# Mutating a minibinder against a Bacillaceae phage tail domain-containing protein

The binder covers an exposed strand and neighbouring loops on a phage tail domain-containing protein from Bacillaceae. Its first strand pairs with the target's strand, while its helix lies over a patch of aromatic and charged residues.

Target sequence: MTTWTDFARVRETMYNNRVYDAFKIYNAGNIPIHPFEEELKIIIYNVEGSTSSFELQNTTNGSLFKVNEAVPNTVVIELDGPRIKKDGLAYLRNTNRKYIELSPGMNDFKITGATRADFQFIFRFYYR

Starting binder, 63 residues: QRYNAKLAIVRVRLGPDGVYQIVEYRDVPPAPPYRPRPPPDDPAELPDWLEFEARVAAYRARR

This is the structural model for those sequences.
């Protein structure tokens, strides 16, 4: 079973050159995705320019995840549902202990505390 | 239950030169109800596991 998606170099690249700390995640479903109830995994890596903390906020619903220390570019942070890991080791205690949720529809994300970061969002969404 | 499910895999590269995004969808069945996960084998993980399970239990009790 495989679903193919269109490869699109995001035209937002031109607009995001003015707002390079933001990106969008689309929940095509009609049910909110909460990591304690649904599958939601977020992998954070290739972080650059982190000197004191790192934040990932869903500004659409206000959910915010914060790492309370600098994140080196060799570190991988994984939000696997409610489990928070750094390089495969439990990491919840070094965070604000809060979680990201996805609202139905478009979710606007913003980062703070870094000049570059890569993400992988893996989630199951539900529709009628 | 009338809901259908898909798995989304979204890769994002964010930096001074803009945003790149790749989206993949896969057909999947709806996920089963949450079940408590077993305790970790590594005792260093146990305190975080206990806190996580307590938070999930509190969340479910509120709704």
């Amino acid at each position: 079973m495989t679903t193919w998606t269109d490869f699109a170099r995001v035209r937002e690249t031109m607009y995001n050159n003015r707002v390079y700390d933001a990106f969008k995640i689309y929940n095509a479903g009609n049910i909110p995705i909460h990591p304690f109830e649904e599958e939601l995994k977020i992998i954070i890596y290739n972080v650059e320019g982190s000197t004191s903390s790192f934040e990932l906020q869903n500004t659409t619903n206000g959910s915010l995840f914060k790492v309370n220390e600098a994140v080196p570019n060799t570190v991988v942070i994984e939000l696997d549902g409610p489990r928070i890991k750094k390089d495969g080791l439990a990491y919840l205690r070094n965070t604000n202990r809060k979680y990201i949720e996805l609202s139905p529809g478009m979710n606007d994300f913003k980062i703070t505390g870094a000049t570059r970061a890569d993400f992988q969002f893996i989630f199951r969404f539900y529709y009628r | 239950q009338r809901y259908n499910a898909k798995l989304a895999i979204v890769r994002v590269r964010l930096g001074p030169d803009g945003v790149y995004q790749i989206v993949e969808y896969r057909d999947v069945p709806p996920a089963p109800p949450y079940r408590p996960r077993p305790p970790p084998d590594d005792p260093a993980e146990l305190p975080d596991w206990l806190e996580f399970e307590a938070r999930v239990a509190a969340y479910r009790a509120r709704r």

All structures and effects on binding described here are computational predictions, not laboratory measurements. Each step mutates the baseline, the best binder so far, and is compared with it.

## 1. Positions 8 and 34

This step changes alanine 8 to isoleucine and tyrosine 34 to tryptophan. Ala8, in the first strand, pairs with target Phe123 and packs against it and Phe125; loop residue Tyr34 grazes target Phe36. The pair is expected to reduce affinity sharply and is discarded. No reliable pose emerges, so crowding by either larger side chain is only a conjecture.

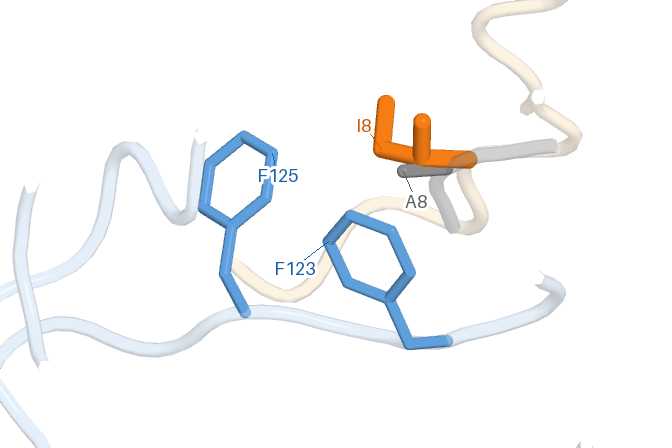
Alanine 8 to isoleucine beside target Phe123 and Phe125, with the old side chain gray, the new one orange and target residues blue. Throughout, dashed lines are the polar contacts of just the one model drawn; the description keeps to bonds found in a majority of the models.

## 2. Positions 6 and 20

The mutations are lysine 6 to arginine and tyrosine 20 to arginine. Lys6 contacts target Phe125 and Tyr127, while Tyr20, in the second strand, hydrogen-bonds to target Arg9. Predicted affinity holds steady, and the baseline stands. Arg20 meets target Met14 instead. Arg6 loses Tyr127 but keeps its backbone bond to Phe125, perhaps the more important contact.

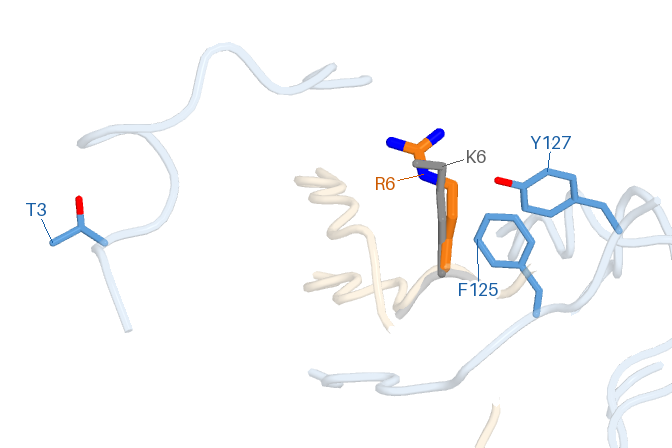
Lysine 6 to arginine, with target Phe125 and Tyr127.

## 3. Positions 20 and 60

Here the changes are tyrosine 20 to glutamine and arginine 60 to leucine. Tyr20 rests on target Arg9, and helix residue Arg60 brushes target Phe36 and Glu37. Affinity is expected to stay similar, so neither is kept. Both replacements barely reach the target, suggesting that the Arg9 hydrogen bond is dispensable.

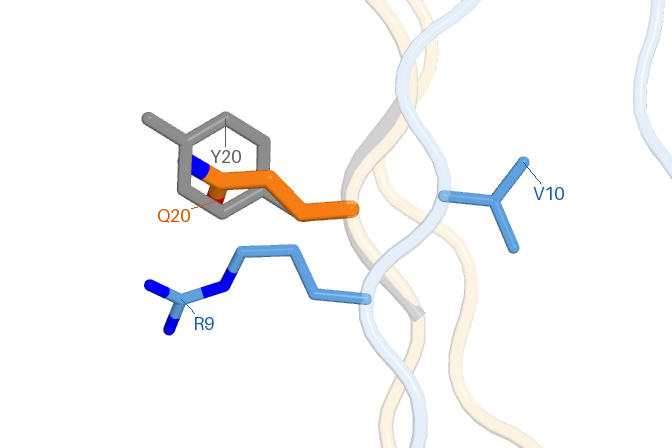
Tyrosine 20 to glutamine, with target Arg9 and Val10.

## 4. Positions 37 and 55

This step combines arginine 37 to lysine with arginine 55 to isoleucine. Loop residue Arg37 touches target Arg83. Arg55, in the helix, contacts target Phe36 and bonds to the backbone of Arg97, close to its like charge. With little change in affinity expected, the baseline remains. Lys37 stays near Arg83, while Ile55 packs against target Phe36 and Leu92, possibly offsetting the lost bond.

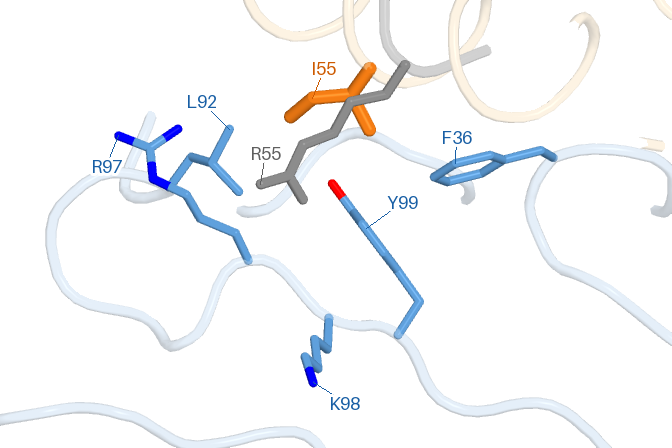
Arginine 55 to isoleucine, with target Phe36, Leu92 and Arg97.

## 5. Positions 19 and 20

The second strand receives valine 19 to threonine and tyrosine 20 to methionine. The original residues lie against target Phe23 and Arg9, respectively. No appreciable shift in affinity is predicted, and both are dropped. Thr19 trades nonpolar packing for a hydrogen bond to the backbone of target Ala22, perhaps an even exchange; Met20 finds no stable partner.

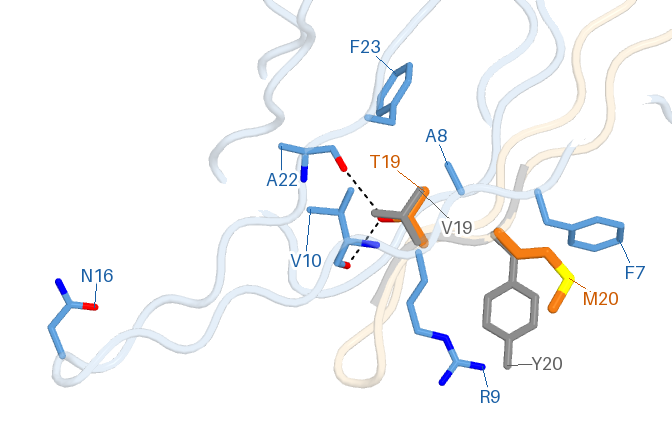
Valine 19 to threonine and tyrosine 20 to methionine, with target Arg9, Ala22 and Phe23.

## 6. Positions 13 and 16

Next come arginine 13 to serine and proline 16 to threonine. Arg13 packs against target Asp118, and loop residue Pro16 skims target Tyr20, Thr115 and Arg116. Affinity is expected to be unaffected, leaving the baseline in place. Ser13 hydrogen-bonds to Arg116 and Asp118, plausibly replacing the lost packing; Thr16 stays peripheral.

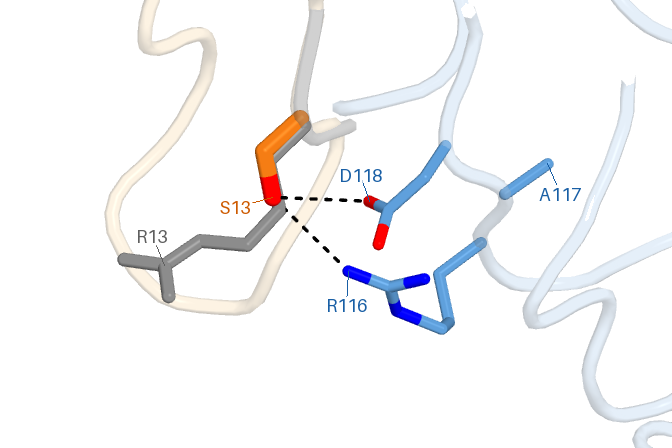
Arginine 13 to serine, with target Arg116 and Asp118.

## 7. Positions 2 and 26

The mutations are arginine 2 to lysine and arginine 26 to lysine. Arg2 lightly touches target Arg128, and Arg26 has no lasting contact. Predicted affinity is essentially unchanged, so neither is retained. The lysines preserve both charge and contacts, which probably explains the result.

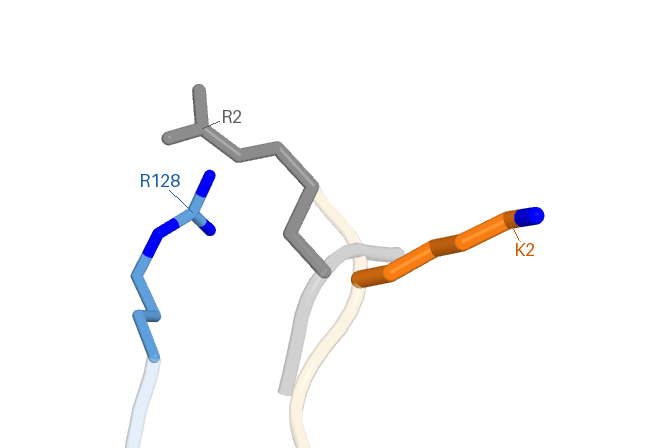
Arginine 2 to lysine, with target Arg128.

## 8. Positions 14 and 31

This step introduces leucine 14 to isoleucine and alanine 31 to proline. Leu14 nestles among target residues 20–23 and Ile111; Ala31 touches target Arg124 and bonds through its backbone to Tyr126. The pair is expected to be neutral and is set aside. Ile14 loses Phe23 but keeps most neighbours, suggesting some latitude in shape. Pro31, lacking a backbone NH, loses the Tyr126 bond.

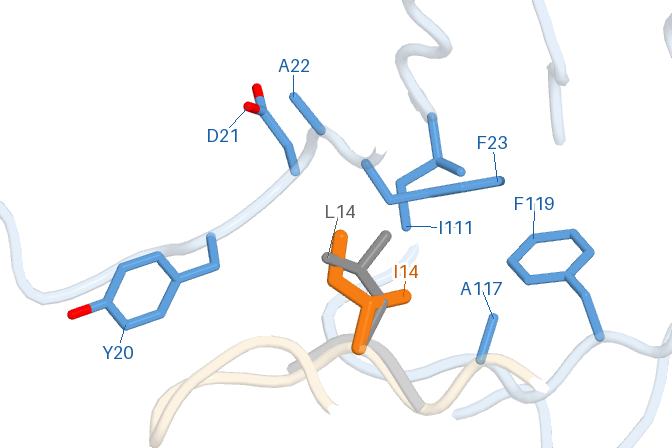
Leucine 14 to isoleucine, with target Tyr20, Phe23 and Ile111.

## 9. Positions 11 and 17

The changes are arginine 11 to alanine and aspartate 17 to glutamate. Arg11 lies against target Gln120, whereas loop residue Asp17 has no steady partner. Comparable affinity is predicted, and the baseline stays. Ala11 and Glu17 merely graze target Phe119 and Arg116, respectively, so the Gln120 contact appears expendable.

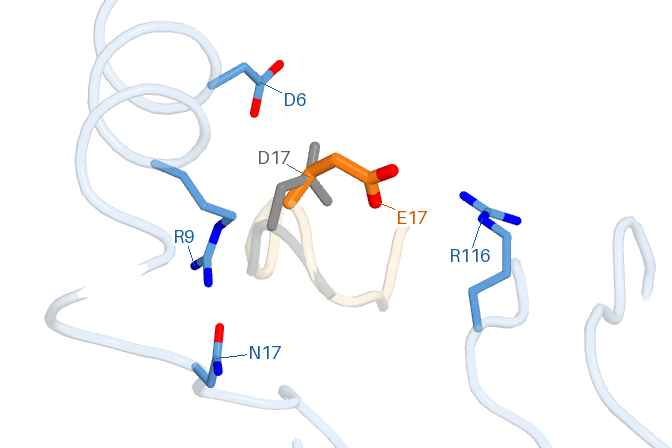
Aspartate 17 to glutamate, with target Arg116.

## 10. Positions 16 and 20

Here proline 16 to serine accompanies tyrosine 20 to arginine. Pro16 brushes target Tyr20, Thr115 and Arg116, and the binder's Tyr20 bonds to target Arg9. Affinity is expected to remain level, and neither is adopted. Ser16 makes little contact. Arg20 forms a salt bridge with target Glu12, but the loss of one between binder Asp48 and target Arg93 may offset it.

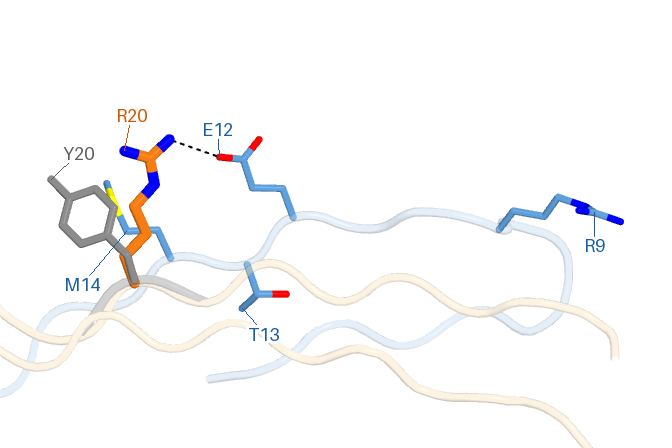
Tyrosine 20 to arginine, with target Arg9 and Glu12.

## 11. Positions 20 and 55

This step pairs tyrosine 20 to leucine with arginine 55 to isoleucine. Tyr20 contacts target Arg9, and Arg55 contacts target Phe36 and Arg97. The baseline is kept, as predicted affinity hardly moves. Leu20 skims target Glu12 and Met14, while Ile55 retains Phe36. Neither original side chain seems essential.

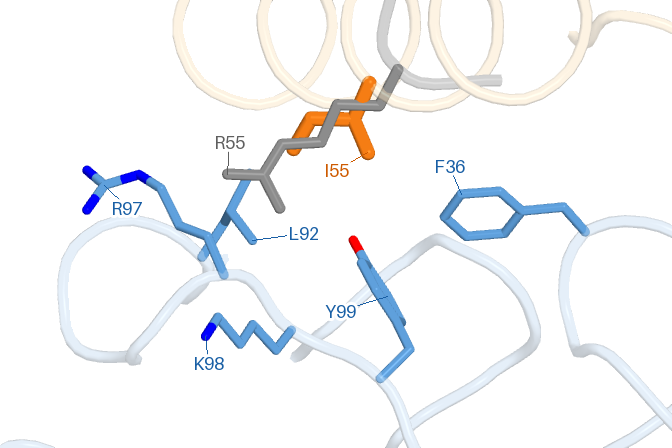
Arginine 55 to isoleucine, with target Phe36 and Arg97.

## 12. Positions 6 and 47

The mutations are lysine 6 to arginine and proline 47 to alanine. Lys6 packs against target Phe125 and Tyr127, and helix residue Pro47 grazes target Arg93. Together they are expected to reduce affinity greatly and are rejected. Arg6 keeps Phe125 and Ala47 has no stable contact, while binder Asn4 and Ala31 lose hydrogen bonds to target Tyr127 and Tyr126. Since Arg6 is tolerated in step 2, suspicion falls on losing proline's rigidity, although that mutation is never tested alone.

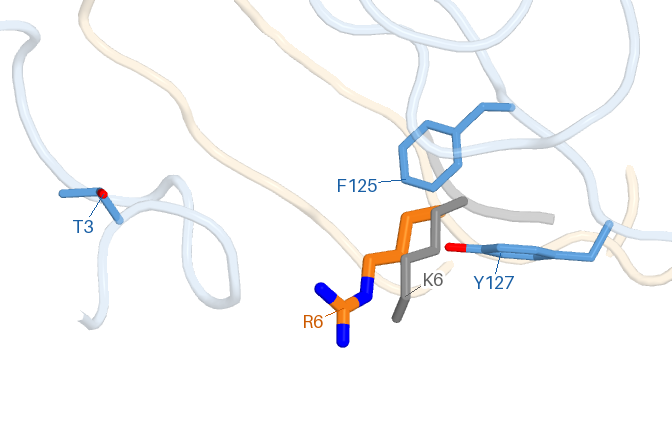
Lysine 6 to arginine, with target Phe125 and Tyr127.

## 13. Positions 22 and 34

The changes are isoleucine 22 to valine and tyrosine 34 to tryptophan. Ile22, in the second strand, has no steady contact, and Tyr34 brushes target Phe36. This combination is expected to enhance affinity greatly and becomes the baseline.

Val22 still lacks a stable partner, and Trp34 only grazes target Phe36 and Glu38. Elsewhere, binder Arg37 and Arg60 gain salt bridges to target Glu38 and Glu37, and binder Asp48 exchanges its Arg93 bridge for a bond to target Tyr91's backbone. The benefit may be indirect, and neither mutation can be credited alone.

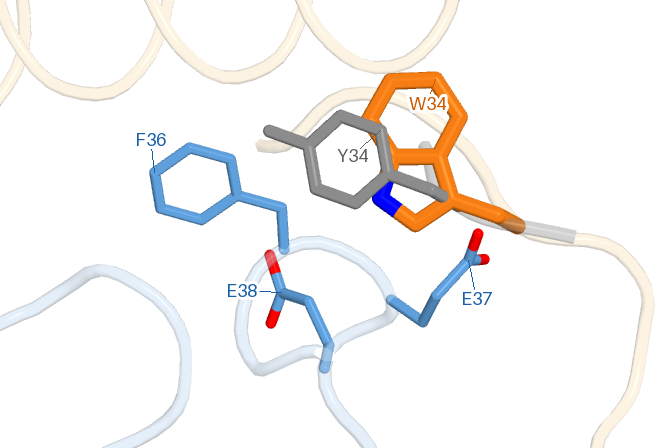
Tyrosine 34 to tryptophan, with target Phe36, Glu37 and Glu38.

## 14. Positions 4 and 48

Next are asparagine 4 to isoleucine and aspartate 48 to valine. Asn4 pairs with target Tyr127, while helix residue Asp48 hydrogen-bonds to the backbone of target Tyr91 and Leu92. The pair is expected to reduce affinity substantially, so the baseline stands. Ile4 keeps its pairing, but Val48 only packs against target Leu92 and Arg97. Losing the carboxylate's bonds is a plausible cause, though binder Tyr3 and Ala5 also lose contacts.

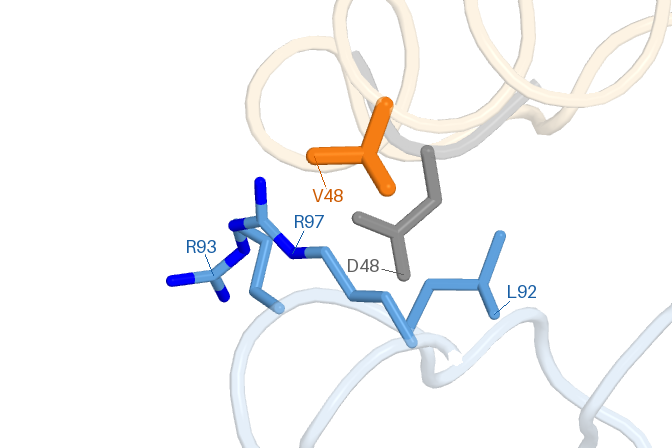
Aspartate 48 to valine, with the old binder overlaid on the new pose near target Leu92, Arg93 and Arg97.

## 15. Positions 23 and 55

This step makes the changes valine 23 to isoleucine and arginine 55 to alanine. Val23 has no lasting contact; Arg55 touches target Phe36 and bonds to Arg97's backbone. The result is expected to enhance affinity, and both mutations enter the baseline. Ile23 brushes target Ala8 and Val10, and Ala55 retains Phe36. Removing a positive charge near Arg97 may help, but Ile55 does so without evident benefit in steps 4 and 11, so small size or Ile23 could matter instead.

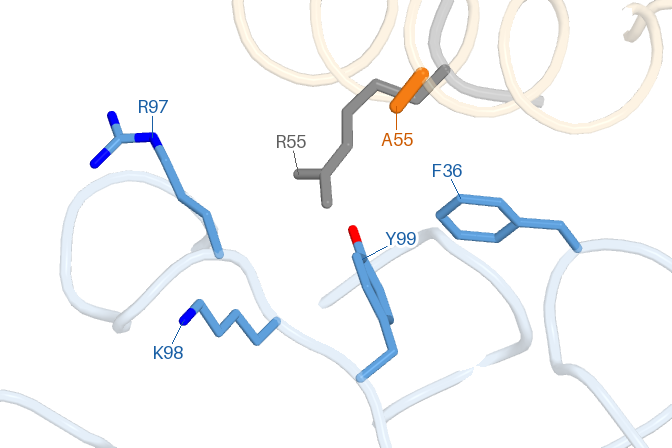
Arginine 55 to alanine, with target Phe36 and Arg97.

## 16. Positions 8 and 52

The mutations are alanine 8 to isoleucine and phenylalanine 52 to isoleucine. Ala8 sits against target Phe123 and Phe125, and helix residue Phe52 against target Pro82 and Arg83. They are expected to reduce affinity markedly and are discarded. Ile8 and Ile52 add contacts with target Phe7 and Leu92, respectively, while binder Gln21 loses its bond to target Lys24. Ile8 also features in step 1, suggesting that bulk fits poorly here, though losing Phe52's ring may contribute.

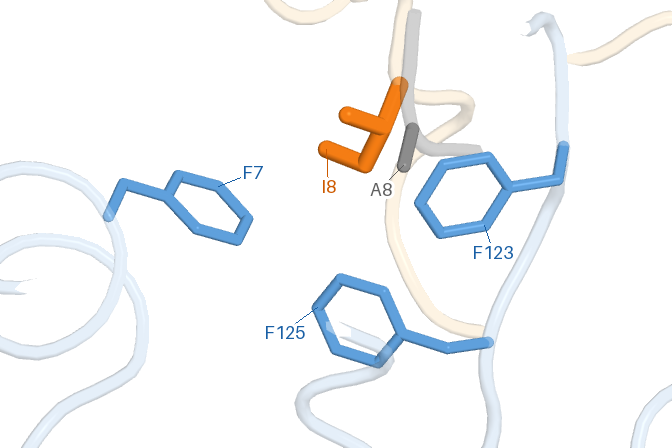
Alanine 8 to isoleucine, with target Phe7, Phe123 and Phe125.

## What the target wants from a binder

The best design comes from step 15 and carries Val22, Ile23, Trp34 and Ala55. Its interface is confidently modelled, and its predicted affinity far exceeds the starting binder's.

Final binder: QRYNAKLAIVRVRLGPDGVYQVIEYRDVPPAPPWRPRPPPDDPAELPDWLEFEAAVAAYRARR

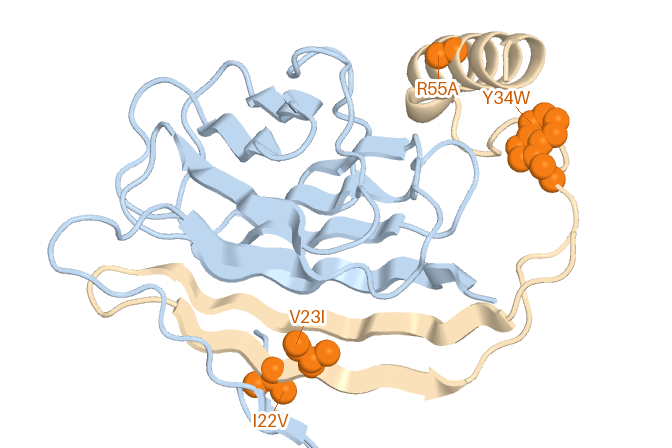
The whole final complex, with the target pale blue, the binder pale orange and side chains that differ from the start as orange spheres.

The predictions favor a strand whose even-numbered residues, 4 through 14, pair with the backbone of target residues 117–127. It carries a small side chain at 8 and aliphatic ones at 10, 12 and 14, facing target Ile25, Phe23 and Phe119.

In the helix, they favor binder Asp48 bonding to the target backbone at Tyr91 and Leu92, and Glu51 opposite target Arg97. Binder Phe52, Ala55, Val56 and Tyr59 cover the nonpolar patch around target Pro82 and Phe36, while binder Arg63 meets target Glu37. Val22 with Trp34, and Ile23 with Ala55, are supported only as pairs, and position 20 accepts varied chemistry.

On paired evidence, the predictions argue against enlarging binder Ala8, replacing Pro47 or making Asp48 nonpolar, and counsel caution at Asn4 and Phe52.